A single tryptophan, the only one in the whole chain, sits among the helices of the site we are looking at. It belongs to a death-on-curing family toxin from a type II toxin-antitoxin system of the Vibrionaceae, and that toxin is the target of a 69-residue minibinder.

The target: MSELLFLDALDIQEIHDAILESEPGLKGMNSDKLEAVAGRVKNIYSYSDEIDTAFSLAAHYAVAIAKGHAFADGNKRTAFVSLVTVLDINGFPVPEKISETIMNSDSWADIMVKVAEGTINAKLLTSTVALTYMVGAFGVGIAGIAQIMSNK

The starting binder: SPLTAKEYIEIRMKGIKKDLDEFLKNHADDDPDDIETQAVILGLTLAYNIFAELLKKVEDDGDDVDFFA

Computed backbone of the complex, before any changes:
Amino acid sequence: MSELLFLDALDIQEIHDAILESEPGLKGMNSDKLEAVAGRVKNIYSYSDEIDTAFSLAAHYAVAIAKGHAFADGNKRTAFVSLVTVLDINGFPVPEKISETIMNSDSWADIMVKVAEGTINAKLLTSTVALTYMVGAFGVGIAGIAQIMSNK
Amino acid sequence: SPLTAKEYIEIRMKGIKKDLDEFLKNHADDDPDDIETQAVILGLTLAYNIFAELLKKVEDDGDDVDFFA
């Protein structure tokens, strides 16, 4: 059984700062809230059975970051990129151009608003992302198809 | 002969739409708060919309399909 790989607060901060390097937004951060975000995910893993796959781990990071308000701007974008990063480091790659397409989509924005409001919880988000990944929209199945279809 | 990227994406979208429509029909009486029902609707809807955005990029950009690098 492979061990799940986690993000610490510094990893999440680096993701956020990279986003704001390429996009406009205020760079402010609350370090206590950021540590609380990372700690919450580890506590859920340690004291419950809610986190048992890459998808449940990724979903819990997205929920914790979106609701945690550690950053002045970019909490939802940081939540999404952290979700994709967790999937990738745990064996479920999401190509960068696909993640950019998803992040900028109205459908994902609506999901993240509902996550921040609490109407989509981590369990629902886990299953939603896992299904979307498995039908190939997040990456791996599409990667093989794009190679077949390439005219280069 | 192999399918173009456009043709393949269109086939996937059609299949996803068919599956979503059948699921909605077959689960019309489900509890609206049922997590598995919500996950299927949200997941297939998101997948369809992602493929639709990819189709738009293929149509606008021609053969530039380095989405997976």
């Amino acid at each position: 059984m492979s061990e799940l790989l986690f993000l610490d607060a510094l990893d999440i901060q680096e993701i956020h700062d990279a986003i704001l390097e390429s996009e406009p937004g205020l760079k402010g951060m609350n370090s206590d809230k950021l540590e609380a975000v990372a700690g919450r995910v580890k506590n859920i893993y340690s004291y419950s059975d809610e986190i048992d796959t890459a998808f449940s781990l990724a979903a819990h990071y997205a929920v914790a970051i979106a609701k945690g308000h550690a950053f002045a701007d970019g909490n939802k974008r940081t939540a999404f990129v952290s979700l994709v990063t967790v999937l990738d480091i745990n064996g479920f790659p999401v190509p960068e151009k696909i993640s950019e397409t998803i992040m900028n989509s109205d459908s994902w924005a609506d999901i993240m608003v509902k996550v921040a409001e609490g109407t989509i919880n981590a369990k629902l988000l886990t299953s939603t992302v896992a299904l979307t990944y498995m039908v190939g929209a997040f990456g791996v199945g599409i990667a093989g198809i794009a190679q077949i279809m390439s005219n280069k | 002969s192999p399918l173009t990227a456009k043709e393949y994406i269109e086939i996937r979208m059609k299949g996803i739409k068919k599956d979503l429509d059948e699921f909605l029909k077959n689960h019309a009486d489900d509890d609206p708060d049922d997590i598995e029902t919500q996950a299927v609707i949200l997941g297939l809807t998101l997948a369809y919309n992602i493929f639709a955005e990819l189709l738009k990029k293929v149509e606008d950009d021609g053969d530039d399909v380095d989405f997976f690098a």

Every structure and outcome here is computed from a model of the interface, and none is measured.

The binder lays its second helix across the site. There L42 rests against the target's I120, L124 and T128, the backbone of G43 hydrogen-bonds to T132, and I50 meets I102, A137 and F138. From the first helix, R12 hydrogen-bonds to the backbone of the target's V135, while F67 and F68 in the tail lie near K97 and I98. All residues numbered above 69 are the target's, and all mutations are in the binder. Each mutant is built from and compared with the best design so far, which we call the template.

It seems that the A5L mutant binds the target far less strongly than the template, going by the prediction. A5, in the first helix, only grazes the target's M149. Leucine might look like a good partner for methionine, but the model can no longer place the binder reliably. That light contact does little to explain such a large drop.

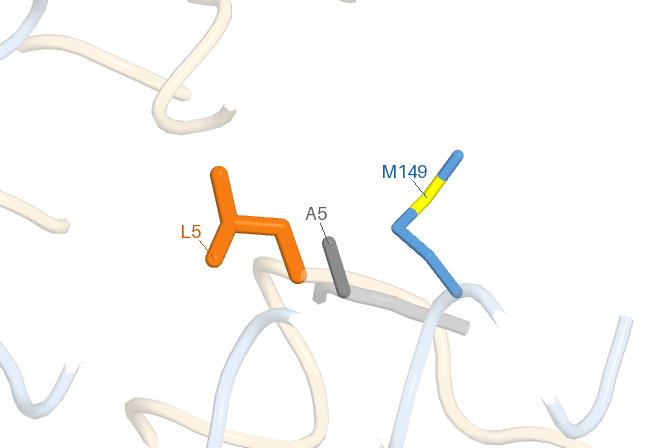
A5L beside the target's M149, with the old side chain in gray, the new one in orange and target residues in blue. The close-ups each come from a single predicted structure, whose polar contacts are dashed; the text counts only contacts that most of the models share.

Together, Q38M, A39Y, E53L and K57F are predicted to weaken binding severely. In the template, Q38 leans on the target's L124 and A39 on S127, while E53 and K57 brush T101. With all four made more hydrophobic, no convincing complex emerges. A tyrosine may be too big for the alanine's place, though the blame could lie with any of them.

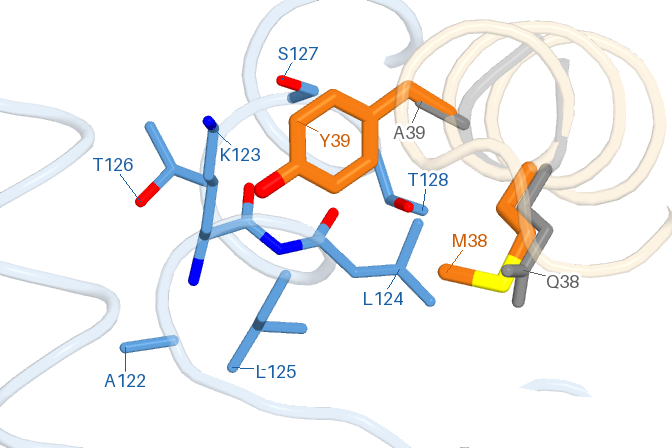
A39Y and Q38M, overlaid on the earlier design's pose, near the target's K123, L124, S127 and T128.

Swapping in A5N is expected to make this a far stronger binder, and the mutant becomes the template. N5 has no lasting contact with the target, and F51 even loses its contact with I142, so the contacts don't account for the gain. Since leucine fares so differently here, a small polar residue may suit the start of the binder's own helix.

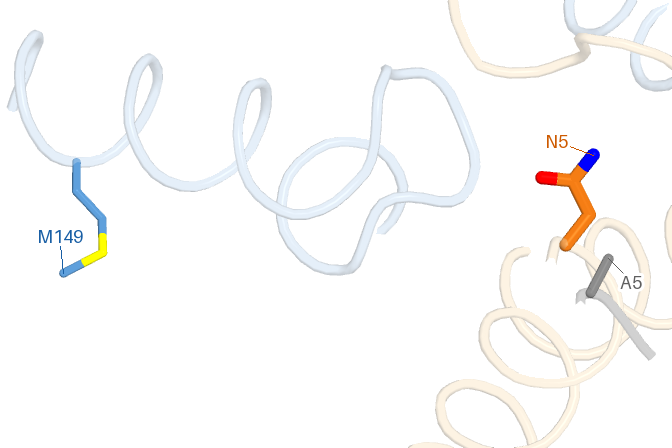
A5N and the target's M149.

The modelled grip of the K57V mutant neither tightens nor loosens. K57, in the second helix, lies against the target's T101, and the shorter valine gives that up, while F67 picks up a contact with I98. The lysine's contact looks dispensable, but with no clear gain the template stays.

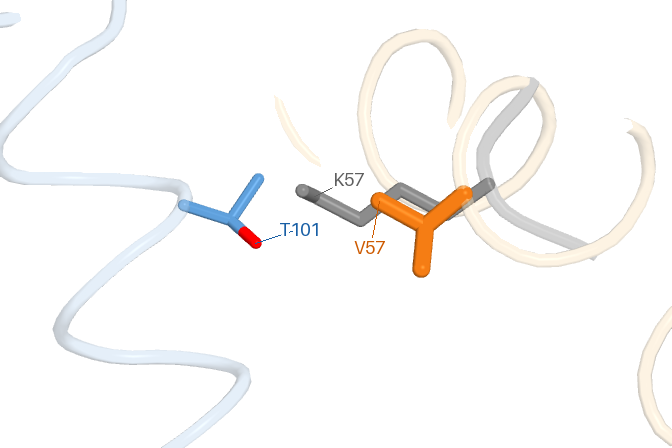
K57V next to the target's T101.

The N49D, K57I and V65I mutant appears in the model to bind about as strongly as the template, and is not kept. D49 preserves the hydrogen bond to the target's S107 and nestles against it, which fits the ability of both asparagine and aspartate to accept a bond from a hydroxyl. I57 only skims T101, I65 lets go of K97, and Y8 gains a contact with Q147.

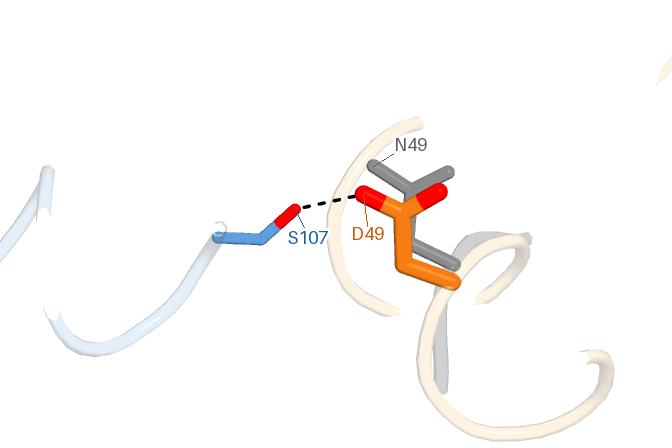
N49D beside the target's S107.

F51L, on its own, sharply weakens predicted binding. The ring of F51 reaches from the second helix to the target's G136 and A137, whereas leucine finds no steady partner. Glycine and alanine leave the backbone of this loop exposed, and a broad, flat ring probably covers it in a way that a shorter, branched side chain cannot.

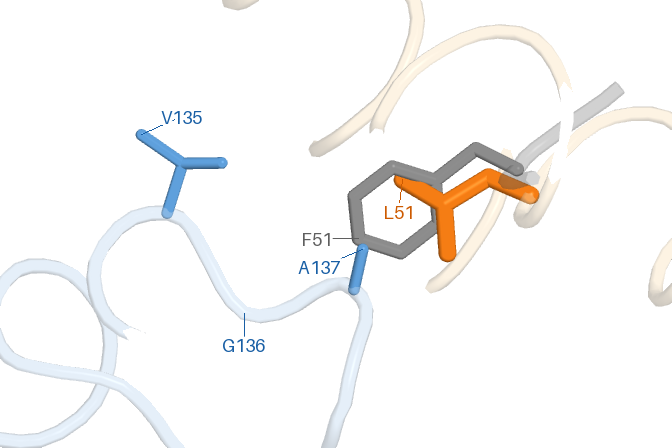
F51L with the target's V135, G136 and A137.

Swapping in R12A, V40L and F68Y should, by the calculation, leave a much weaker binder, and its position on the target becomes uncertain. Alanine cannot supply the side-chain hydrogen bond that R12 gives to the backbone of V135. V40 grows where it already touches the target's L131, and F68 gains a hydroxyl near the greasy I98. Each is a plausible cost, and this mutant can't separate them.

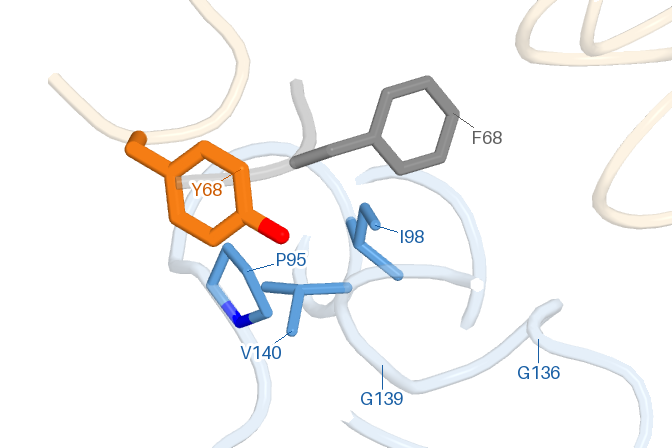
F68Y, overlaid on the earlier design's pose, among the target's P95, I98, G136 and V140.

With Q38M, L44K, E53D and A69E, the computed grip loosens. M38 still sits on the target's L124, and E69 brushes P95 as the alanine did. But K44 hardly reaches L131, where the leucine was snug, D53 keeps only a light touch on T101 and S105, and I50 loses F138. Trading a leucine-to-leucine contact for a charge is a likely suspect, though it isn't tested alone.

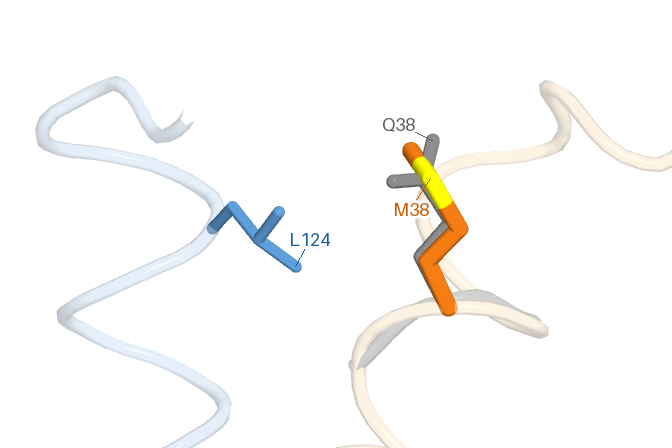
Q38M against the target's L124.

The mutant carrying R12Q, L46V and I50W looks far weaker than the template in the prediction, with no dependable docking. L46 normally fits among the target's S107, I111, T132 and that lone tryptophan, W108, and valine may be too short to fill the space. Tryptophan at 50 could crowd I102, A137 and F138, while glutamine shortens the side chain that bonds to V135.

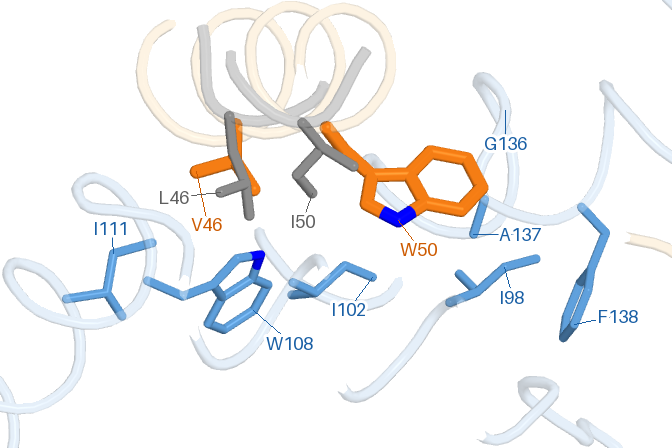
I50W and L46V among the target's I102, W108, I111, A137 and F138.

The combination of A39Y, G43N, L46Q and A69E is computed to weaken binding drastically, and the model settles on no clear arrangement. A69 only flicks the target's P95, but the other three lie in the middle of the interface. A39 and G43 let the helix come close to S127 and T132, so larger residues may push it away. Glutamine at 46 would also bring a polar amide up to W108 and I111.

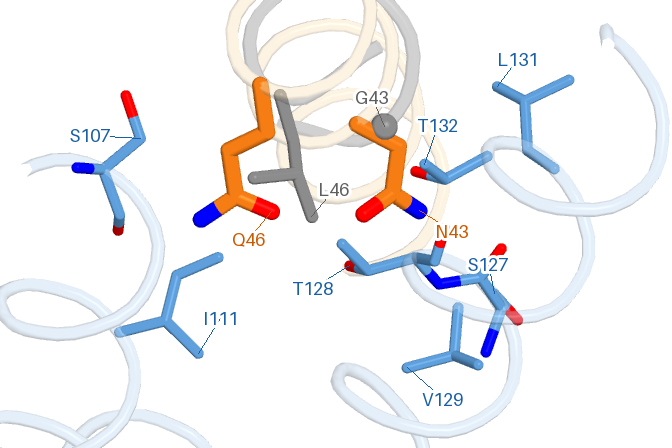
L46Q and G43N, overlaid on the earlier design's pose, near the target's S107, I111, T128 and T132.

Swapping in E53D, F67L and A69N gives a stronger predicted binder, which takes over as the template. D53 trades firm contact with the target's T101 for a light touch on T101 and S105. L67 skims P95, K97 and I98, where the phenylalanine pressed on K97, and N69 brushes E96 as well as P95. These faint contacts offer no clear reason for the gain, and E53D has also appeared in a mutant that fared worse.

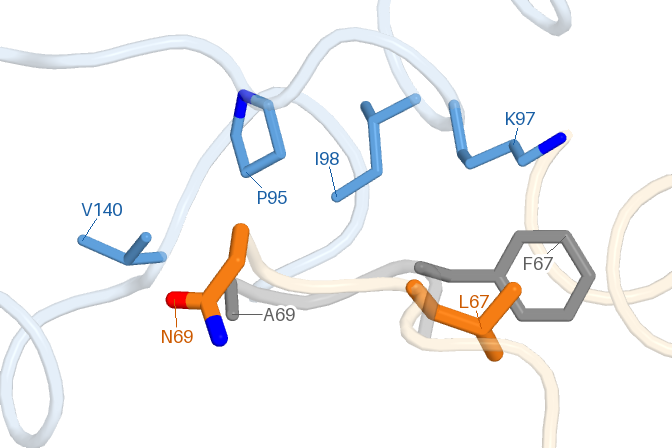
F67L and A69N near the target's P95, K97, I98 and V140.

The grip of the D53T, K57D and N69L mutant is predicted to loosen. Yet T53 settles onto the target's T101, D57 leaves T101 to form a salt bridge with K97, and L69 keeps the same light contacts as before. Elsewhere, L3 gains a backbone hydrogen bond to Q147, and F68 meets G144 and I148. The contacts don't explain this result, a reminder that having more of them need not make a better design.

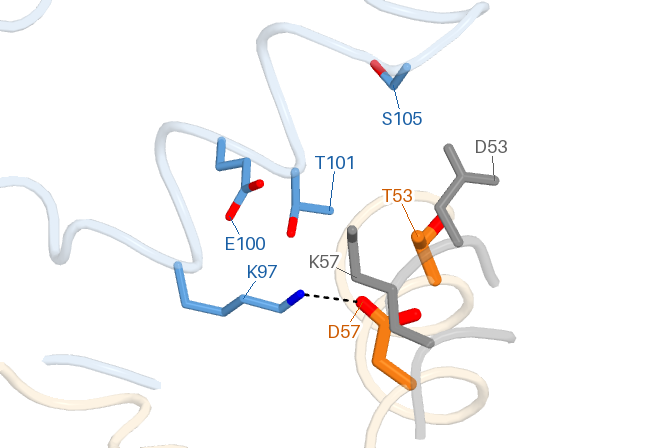
K57D and D53T with the target's K97, E100, T101 and S105.

It seems that L24I binds about as strongly as the template in the model, so it is left behind. Neither residue at this first-helix position has a stable contact with the target. Other contacts shuffle: I16, D19 and E36 gain V135, I142 and M149 respectively, while L46 loses S107 and both I50 and F51 lose A137. The gains and losses may simply cancel.

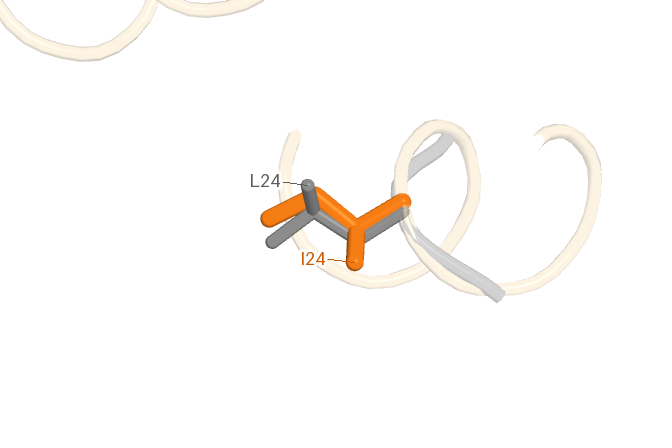
L24I, with the old binder overlaid on the new pose and no target residue close enough to draw.

I35W, I50K and F68W together weaken computed binding greatly, leaving no trustworthy placement. All three replace hydrophobic contacts: I35 with the target's L124, I50 with I102 and A137, and F68 with I98. A lysine at 50 would put a charge on a nonpolar patch, and the two tryptophans need more room. Any of these could be responsible.

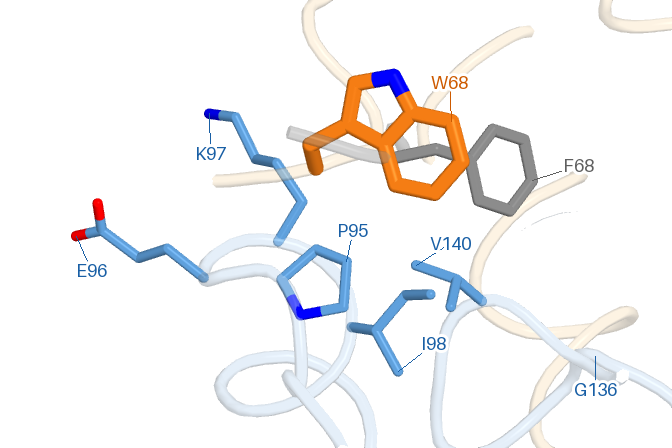
F68W, overlaid on the earlier design's pose, near the target's P95, K97, I98 and V140.

Swapping in R12Q, L46A, F51L and L67F is expected to leave a far weaker binder, again without a well-defined complex. Alanine removes most of the side chain that sits against the target's W108 and I111, glutamine alters the link to V135, and position 67 returns to its original ring. F51L was costly alone, so losing the cover over G136 and A137 may be explanation enough.

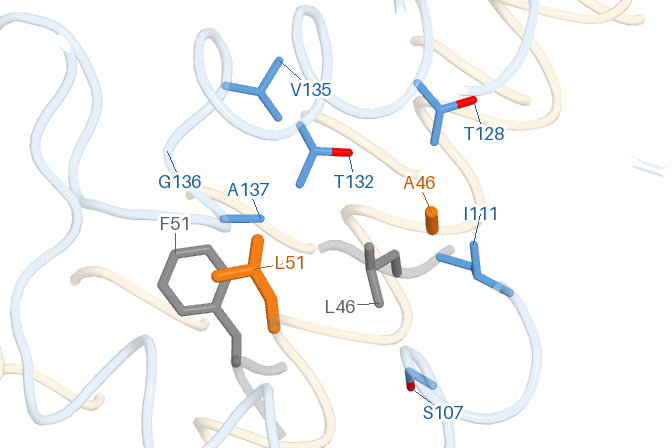
L46A and F51L with the target's I111, T132, G136 and A137.

With I16D, the modelled grip loosens dramatically. Isoleucine and aspartate both just graze the target's V135 from the first helix, but L44 now loses its contact with L131. A charge at this hydrophobic position may disturb how the binder's two helices fit together, which would let a residue that hardly meets the target matter a great deal.

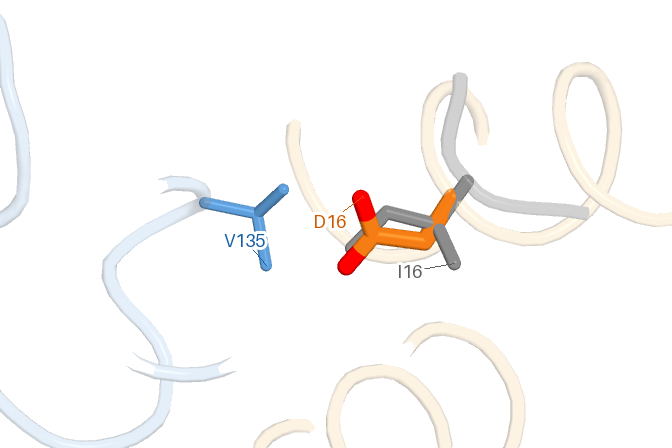
I16D beside the target's V135.

The R12K, D19A, K57V and D61E mutant appears to bind more strongly in the prediction, and it becomes the template. K12 keeps the hydrogen bond to the backbone of V135, and position 19 stays clear of the target. V57 rests on the target's K97, where the lysine had lain on T101, and E61 forms a salt bridge with K97 that the shorter aspartate did not make. Removing a nearby positive charge while extending a negative one plausibly suits that lysine. K57V alone made no real difference earlier, so the credit stays with the set.

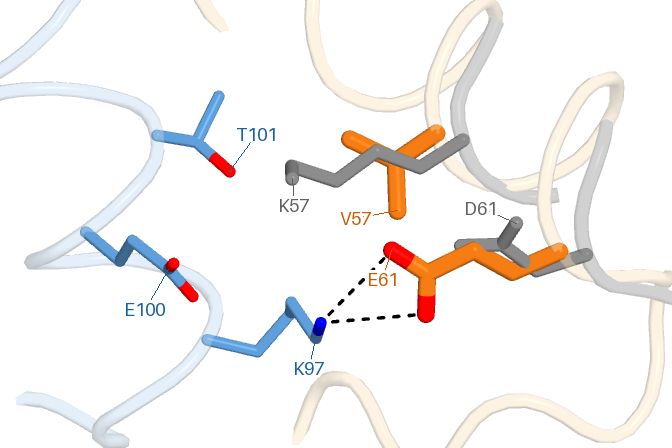
K57V and D61E with the target's K97, E100 and T101.

I35M, L54F and F68M in combination weaken predicted binding by a wide margin. M35 holds on to the target's L124 but loses K123. F54 keeps I98 and T101 and adds I142, while M68 leaves I98 for A143. The larger ring at 54 may displace the tail from I98, or methionine may be a poor stand-in for the ring at 68.

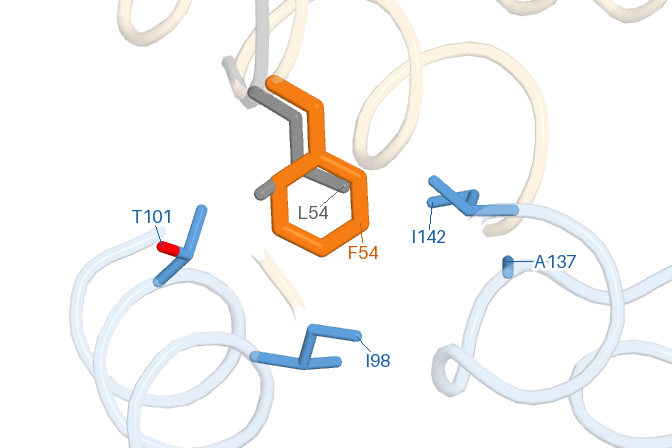
L54F among the target's I98, T101, A137 and I142.

The best design overall is therefore the template carrying A5N, R12K, D19A, E53D, K57V, D61E, F67L and A69N. It is predicted to bind far better than the starting design, and its interface is modelled with confidence.

Its sequence: SPLTNKEYIEIKMKGIKKALDEFLKNHADDDPDDIETQAVILGLTLAYNIFADLLKVVEDEGDDVDLFN

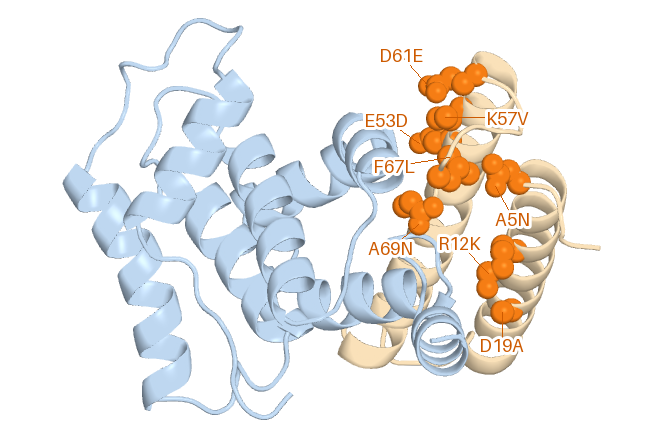
The whole final complex, with the target in pale blue, the binder in pale orange and the side chains that differ from the start as orange spheres.

For this target, the predictions favor a helix with a well-fitted hydrophobic face. That means I35 and L42 on the target's L124, V40 and L44 on L131, L46 against W108 and I111, I50 on I102 and A137, and L54 on I98 and T101, with the tail's F68 also on I98. Small residues at 39, 43 and 47 appear to let the helix sit close to S127 and T132. Much of this rests on contacts and combined mutations, while the clearest single-mutation evidence supports an aromatic ring at 51 over G136 and A137, isoleucine rather than aspartate at 16, and asparagine rather than alanine or leucine at 5.

Around that face, the predictions favor arginine or lysine at 12 to bond with the backbone of V135, asparagine or aspartate at 49 for S107, and valine at 57 with glutamate at 61 beside K97. They argue against adding charge or bulk to the hydrophobic face, shrinking L46 or F51, and assuming that an extra contact is an improvement. Every gain in predicted binding here comes from mutations around the edges, with the central contact residues left as they were.